Antibody Fv variants against a barnase inhibitor from Mycobacteriales

A loop histidine, approached by both antibody chains, is the most distinctive residue of this site on the target, a barnase inhibitor from Mycobacteriales. Nearby lie an alanine-rich helix and a polar stretch bearing acidic side chains. Nothing here is measured: all structures and outcomes are computed.

Target sequence: MNKSVAVDLGGMSTTAQLHAALSAVFGFPHFYGGNYPALVDCWSSLRYPDDQMSELVLDSLEDCVELRVAGAGSCSEDVLHTLLSAVTAVNHRAKLNGLDDVILVELTDSR

Starting design: VH: QVQLVQSGAEVKKPGASVKVSCKASGYTSDTDFVHWVRQAPGQGLEWMGYILPFISFTKYNEKFKGKATMTSDTSASTAYMELSSLRSDDTAVYYCARERPGKPELQYWGQGTTVTVSS VL: DIVMTQSPSTLSASVGDRVTITCKASQSIRTYLAWYQQKPGKAPKLLISDVSTLASGVPSRFSGSGSGTEFTLTISSLQPDDFATYFCQQNLFQRLTFGQGTKLEIK

In silico complex, binder last:
Amino acid sequence: MNKSVAVDLGGMSTTAQLHAALSAVFGFPHFYGGNYPALVDCWSSLRYPDDQMSELVLDSLEDCVELRVAGAGSCSEDVLHTLLSAVTAVNHRAKLNGLDDVILVELTDSR
Amino acid sequence: QVQLVQSGAEVKKPGASVKVSCKASGYTSDTDFVHWVRQAPGQGLEWMGYILPFISFTKYNEKFKGKATMTSDTSASTAYMELSSLRSDDTAVYYCARERPGKPELQYWGQGTTVTVSS
Amino acid sequence: DIVMTQSPSTLSASVGDRVTITCKASQSIRTYLAWYQQKPGKAPKLLISDVSTLASGVPSRFSGSGSGTEFTLTISSLQPDDFATYFCQQNLFQRLTFGQGTKLEIK
Repeated sequence: MNKSVAVDLGGMSTTAQLHAALSAVFGFPHFYGGNYPALVDCWSSLRYPDDQMSELVLDSLEDCVELRVAGAGSCSEDVLHTLLSAVTAVNHRAKLNGLDDVILVELTDSR
Repeated sequence: QVQLVQSGAEVKKPGASVKVSCKASGYTSDTDFVHWVRQAPGQGLEWMGYILPFISFTKYNEKFKGKATMTSDTSASTAYMELSSLRSDDTAVYYCARERPGKPELQYWGQGTTVTVSS
Repeated sequence: DIVMTQSPSTLSASVGDRVTITCKASQSIRTYLAWYQQKPGKAPKLLISDVSTLASGVPSRFSGSGSGTEFTLTISSLQPDDFATYFCQQNLFQRLTFGQGTKLEIK
């Protein structure tokens, strides 16, 4: 089954804050490097629980994360760009393997 | 150097609630987790959960969901843990703890707050 | 959820003895294990991180080993100050779990 996950970017000014929030929400391992390549790696492993790259895992290669993102209008451009670029990179990796998108983003602020 | 100072001991009757505070002084980061750990008399350590204050994110050990509520006041550098509907088996020492910078080990511990629930 | 199991629960030993405490994880935690020492009435103290890295000020008679699911804490020559309770703790992910503790008592 798909998993629904929420993150609030409101007031974030640094990518370090983004990485800390995502690490907490997904339960990334403590060796998580807090950088763009590490994020793409951890998210690419969501369908592969044996990789031990997050506490949150998907039950099958058919399942995805519905990522509900609040506060995109009040975070720094670097934070939003990093998030969306990582989503794109992860989903592209899945497509190259003949799979559907891993992460579906919904921006929940009307503004 | 981080120092954690917890509120004083509490004696409560069954059914009451208690709110323990944990004030940090010295260098702190808004991306640091504040953990709560319980120790019943003569027993081991139980991880209760944590709060990540800057986004008010909490993660609870399932055993304590509905019993404990973790909050924070970042302007006061203070974390709180509230226990509701107290029972005698909630009698314990409650610690707050913080990780060392960039590492997941609990380096900094408060002195502990003894909560005694008796009729 | 990752369960940590220590053995023994209580260990009686004399000053000068070599003691070993074992900790087992219910699944692989690679090398993400810490040891804590706790004396009566005091908060726990970080003793060892990453299986084998001694925390600052910890005497060299303490050592740790293991990987995956089995880990040991060894005190090579027990001193009076070492009589305490010892806890292992996994920290692979964000949810932490402690072992139930091993009380080290004077024989």

Numbering is sequential along each chain. Binder residues are marked heavy or light, and unmarked residues belong to the target.

The first variant changes light arginine 95 to glycine in CDR-L3, where the arginine meets Glu55 through packing, a salt bridge and a backbone hydrogen bond. With glycine, the predicted hold on the target loosens. No reliable pose emerges, so the lost charge pairing is only a plausible cause.

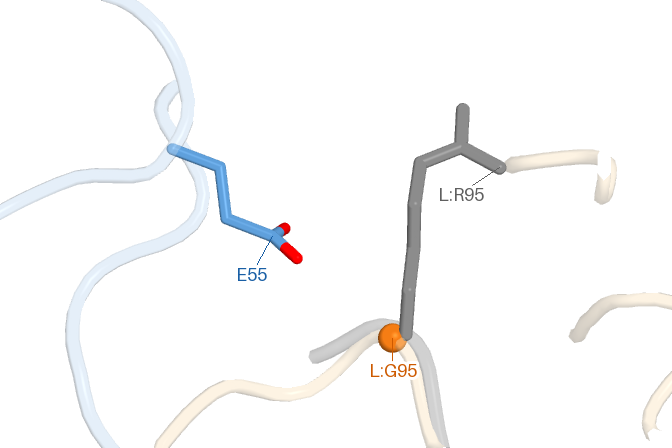
Light arginine 95 to glycine beside Glu55, with the old side chain gray, the new residue orange and the target's residues blue. Each close-up shows one of several predicted models, with close polar atoms joined by dashes; the text goes by what most predictions agree on, which may be fewer bonds.

Light arginine 30 to tyrosine replaces a CDR-L1 residue that rests on Phe31 and hydrogen-bonds to the Asp51 backbone. Introducing tyrosine is expected to lower binding. The variant's placement is uncertain, but a rigid ring may be unable to reproduce arginine's flexible polar reach.

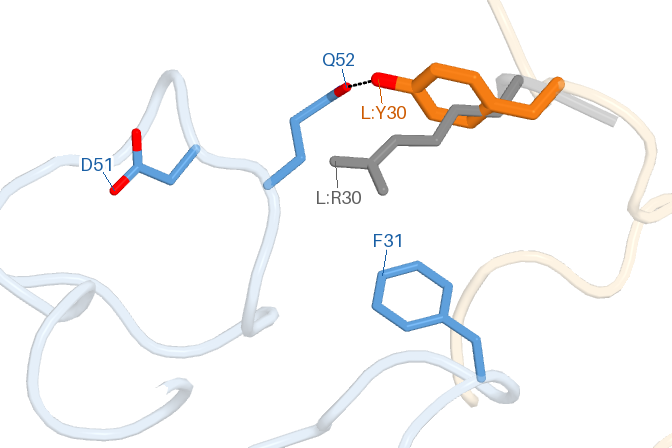
Light arginine 30 to tyrosine, with Phe31, Asp51 and Gln52.

Light tyrosine 32 to glycine removes a CDR-L1 ring that also lies against Phe31. The computed verdict is improvement, and this variant becomes the working design. Glycine only grazes His30, and light Asn91 and light Phe93 lose their backbone hydrogen bonds to it, but light Arg30 gains packing and hydrogen bonding with Gln52. Removing the ring may let the loop settle closer to the target.

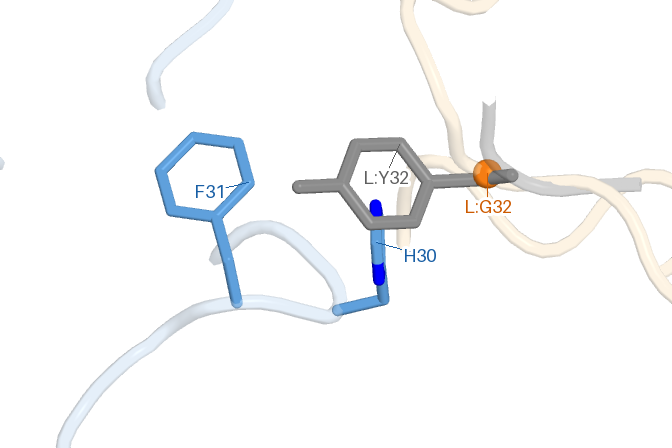
Light tyrosine 32 to glycine, with His30 and Phe31.

Light arginine 95 to proline alters a residue that now leans on Glu55 and bonds to it through its own backbone. With proline, the modelled hold loosens greatly. There is no dependable pose to inspect, but proline lacks both the charge and the backbone NH, and may also distort CDR-L3.

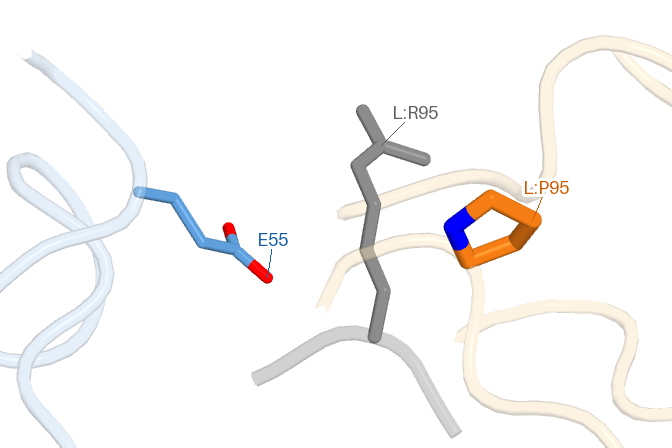
Light arginine 95 to proline near Glu55, overlaid on the earlier design's pose.

Light glutamine 94 to methionine changes a CDR-L3 residue that touches Gly27 and hydrogen-bonds to Ser23, the Phe28 backbone and, through its own backbone, Glu55. Introducing methionine lowers predicted binding. It merely brushes Phe28, while heavy Lys59, light Arg30 and light Arg95 lose hydrogen bonds. Similar length apparently cannot make up for the missing amide.

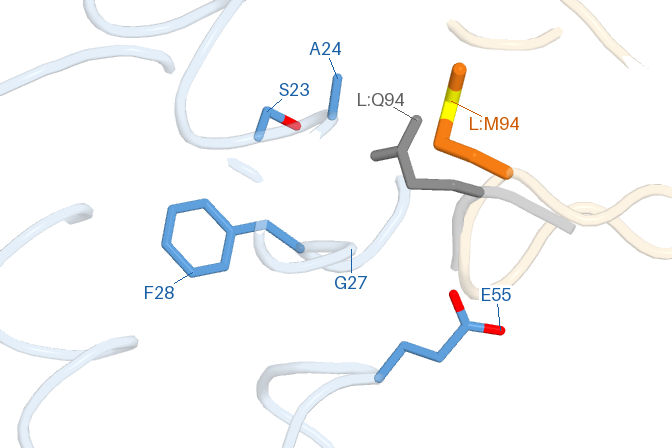
Light glutamine 94 to methionine, with Ser23, Gly27, Phe28 and Glu55.

Heavy proline 101 to methionine affects a CDR-H3 position with no persistent target contact. The predicted result is stronger binding, and the substitution joins the working design. Methionine packs against His19 and Ala20, and light Arg95 regains its salt bridge to Glu55, although it and light Gln94 lose their backbone bonds to that residue. The longer nonpolar side chain probably covers helix surface that proline cannot reach.

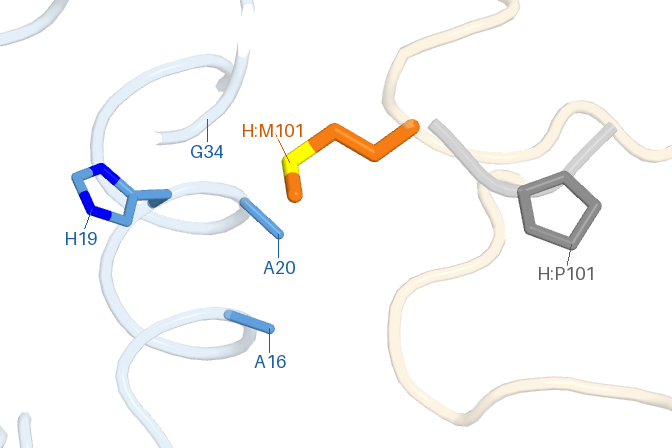
Heavy proline 101 to methionine near His19 and Ala20, with the old binder overlaid on the new pose.

Light phenylalanine 93 to tryptophan enlarges a CDR-L3 ring lying across Pro29, Gln52, Ser54 and Glu55. With tryptophan, the computed hold is essentially unchanged, and phenylalanine stays. The larger ring adds Met53 and light Gln94 recovers its backbone bond to Glu55, but the light Arg95 salt bridge and the packing of light Arg30 on Gln52 disappear. These gains and losses may cancel.

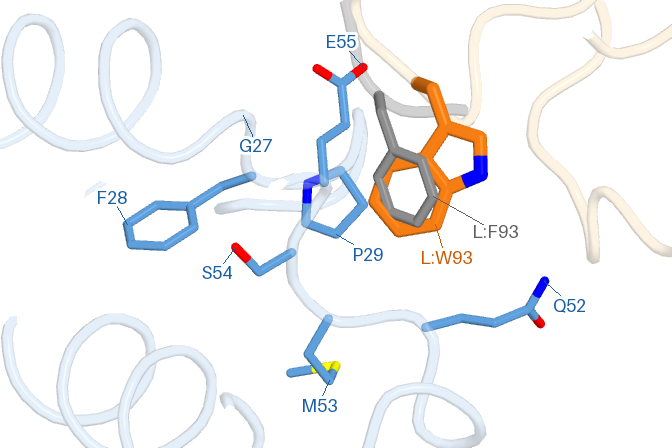
Light phenylalanine 93 to tryptophan, with Pro29, Gln52, Met53, Ser54 and Glu55.

Heavy threonine 31 to serine trims a CDR-H1 residue seated against Gln17 and Ala20. Introducing serine is predicted to lower binding. It only skims Ala16, Gln17 and Ala20, which suggests that threonine's methyl group supplies useful packing on the helix.

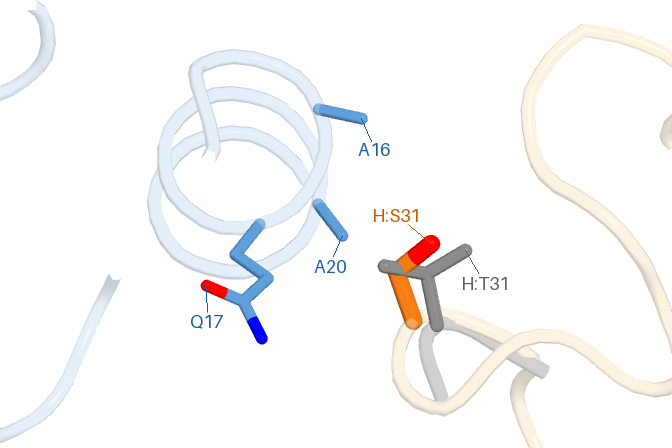
Heavy threonine 31 to serine, with Ala16, Gln17 and Ala20.

Light aspartate 50 to threonine replaces a CDR-L2 residue that hydrogen-bonds to His30 in the working design. The modelled verdict is no real change, and aspartate is retained. Threonine makes only faint contact with His30, so this particular bond seems to contribute little.

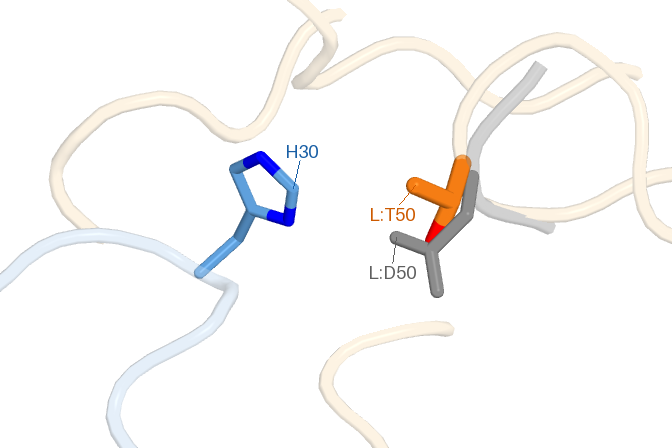
Light aspartate 50 to threonine beside His30.

Light serine 28 to glycine removes the side chain of a CDR-L1 residue whose backbone bonds to Gln52. With glycine, the predicted hold is about the same, and serine remains. The bond persists, presumably because it needs no side chain.

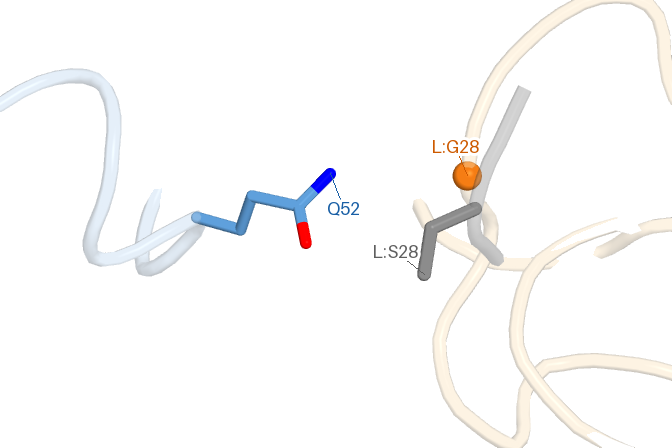
Light serine 28 to glycine beside Gln52.

Light glutamine 94 to threonine shortens a residue now hydrogen-bonded to the Ser23 side chain and the backbones of Ser23 and Phe28. Introducing threonine lowers computed binding. It bonds to Glu55 instead and is probably too short to reach the former partners. Together with the methionine result, this suggests that the position needs both length and polarity.

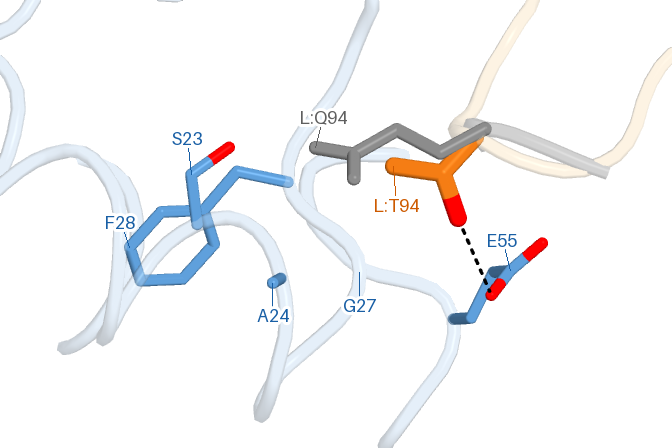
Light glutamine 94 to threonine, with Ser23, Phe28 and Glu55.

The next variant pairs heavy phenylalanine 54 to asparagine, in CDR-H2, with light arginine 30 to leucine. The phenylalanine covers Met12 and Gln17, while the arginine lies on Phe31 and Gln52 and bonds to the Asp51 and Gln52 backbones. If both are introduced, the expected verdict is impairment. Asparagine bonds to the Gln17 backbone, leucine scarcely reaches Gln52, and light Arg95 loses its salt bridge. Lost aromatic packing or lost polar reach could be responsible, and their shares cannot be separated.

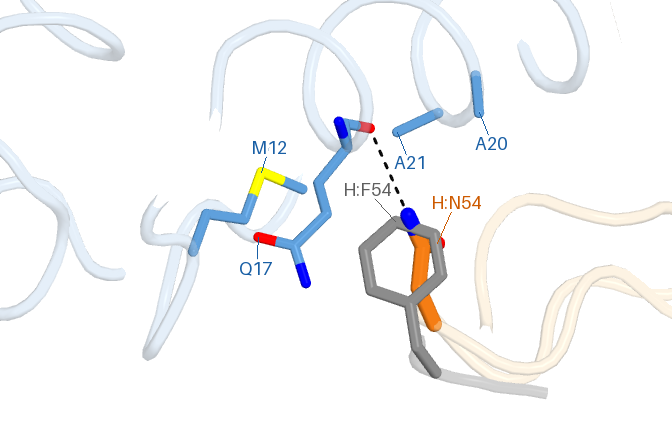
Heavy phenylalanine 54 to asparagine, with Met12, Gln17, Ala20 and Ala21.

Heavy isoleucine 55 to asparagine, in CDR-H2, accompanies heavy glutamate 105 to glycine, in CDR-H3. The isoleucine rests on Ala21, and the glutamate has no lasting target contact. With this pair, the predicted hold tightens, and both enter the working design. Asparagine hardly meets Ala21 and glycine makes no stable contact, while heavy Phe33 leaves Ala24 and light Phe93 leaves Pro29. The contacts do not explain the gain, and neither substitution can be credited alone.

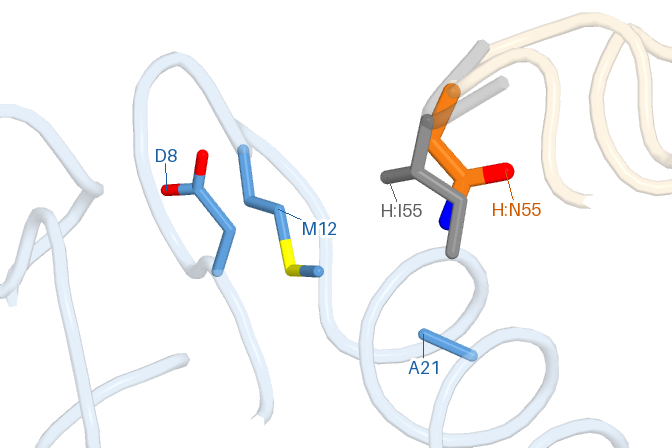
Heavy isoleucine 55 to asparagine, with Asp8, Met12 and Ala21.

Heavy leucine 52 to histidine changes a CDR-H2 residue packed against Ala20. Introducing histidine is predicted to lower binding sharply. It still touches Ala20, but heavy Thr31 shifts from Gln17 to Ala16 and heavy Pro104 loses His30. A rigid, polar ring may fit this nonpolar spot poorly and disturb the surrounding interface.

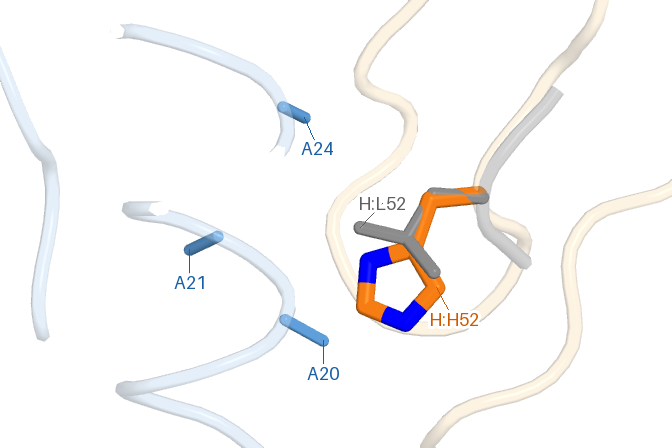
Heavy leucine 52 to histidine, with Ala20, Ala21 and Ala24.

Heavy lysine 59 to aspartate reverses the charge of a CDR-H2 residue that pairs with Glu55 and hydrogen-bonds to the Ala24 backbone. The computed verdict is impairment. Aspartate finds no steady partner, light Arg95 loses its salt bridge, and light Thr31 loses a bond to His30. Repulsion from Glu55 is a likely cause.

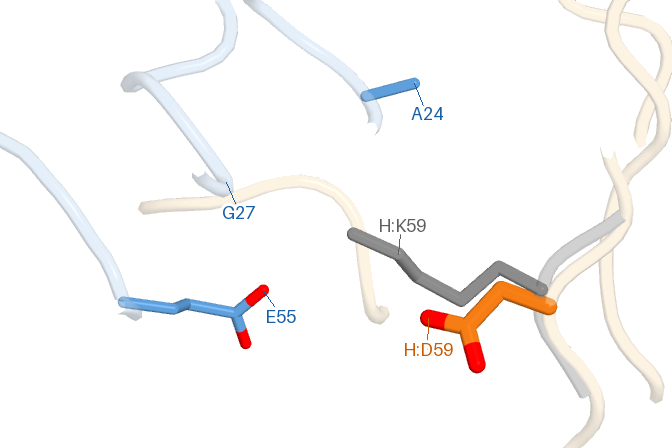
Heavy lysine 59 to aspartate, with Ala24, Gly27 and Glu55.

Heavy phenylalanine 57 to leucine, in CDR-H2, is combined with light glycine 32 to tyrosine. The phenylalanine spans Ala24 and Val25, and the glycine backbone now bonds to His30. With both substitutions, the modelled hold loosens. Leucine reaches only Ala24, and tyrosine returns to Phe31 as light Arg30 leaves it. Bonds from light positions 31 and 32 to His30 are lost, although heavy Glu99 gains one. The result fits the earlier preference for glycine, but leucine's own effect is unresolved.

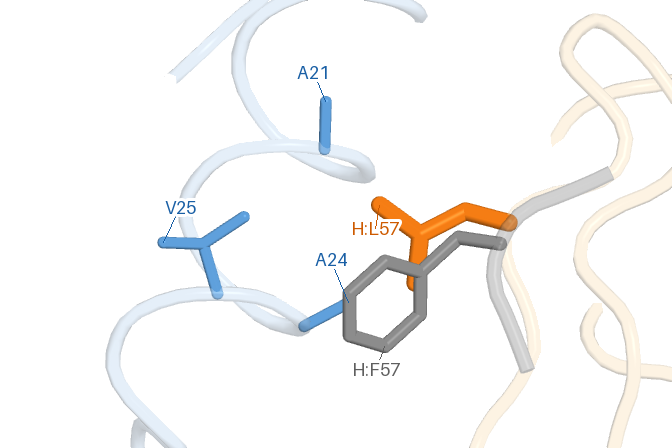
Heavy phenylalanine 57 to leucine, with Ala21, Ala24 and Val25.

The best design overall carries light tyrosine 32 to glycine, heavy proline 101 to methionine, heavy isoleucine 55 to asparagine and heavy glutamate 105 to glycine. It is predicted to bind far better than the starting design, and its interface is modelled with confidence.

Final design: VH: QVQLVQSGAEVKKPGASVKVSCKASGYTSDTDFVHWVRQAPGQGLEWMGYILPFNSFTKYNEKFKGKATMTSDTSASTAYMELSSLRSDDTAVYYCARERMGKPGLQYWGQGTTVTVSS VL: DIVMTQSPSTLSASVGDRVTITCKASQSIRTGLAWYQQKPGKAPKLLISDVSTLASGVPSRFSGSGSGTEFTLTISSLQPDDFATYFCQQNLFQRLTFGQGTKLEIK

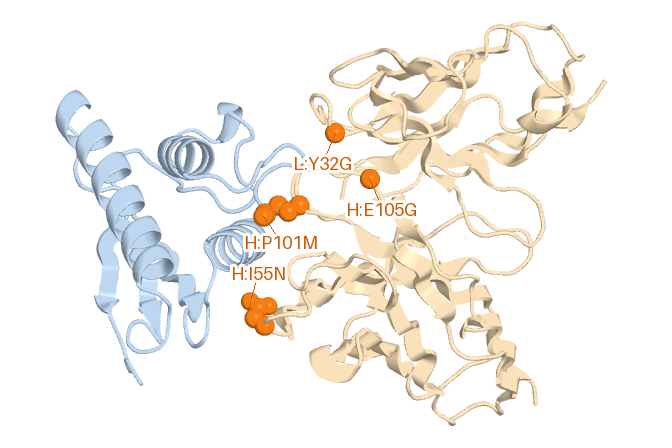
The final complex, with the target pale blue, the binder pale orange and the side chains that differ from the start as orange spheres.

Along the target's helix, the predictions favor nonpolar packing: heavy Met101 on His19 and Ala20, heavy Leu52 on Ala20, and the methyl-bearing heavy Thr31 on Gln17 and Ala20. Heavy Phe54 and heavy Phe57 extend this surface, although each is tested only alongside another substitution. On the polar side, they favor positive charge near Glu55 from heavy Lys59 and light Arg95, the long amide of light Gln94 at Ser23 and Phe28, and light Arg30 reaching the Asp51 and Gln52 backbones. His30 is held largely by light-chain backbone groups, with glycine preferred to tyrosine at light position 32.

Light positions 28, 50 and 93 tolerate the substitutions tried. The predictions argue against shortening light Gln94 or making it nonpolar, against removing or reversing the positive charges, and most strongly against histidine at heavy position 52 or proline at light position 95.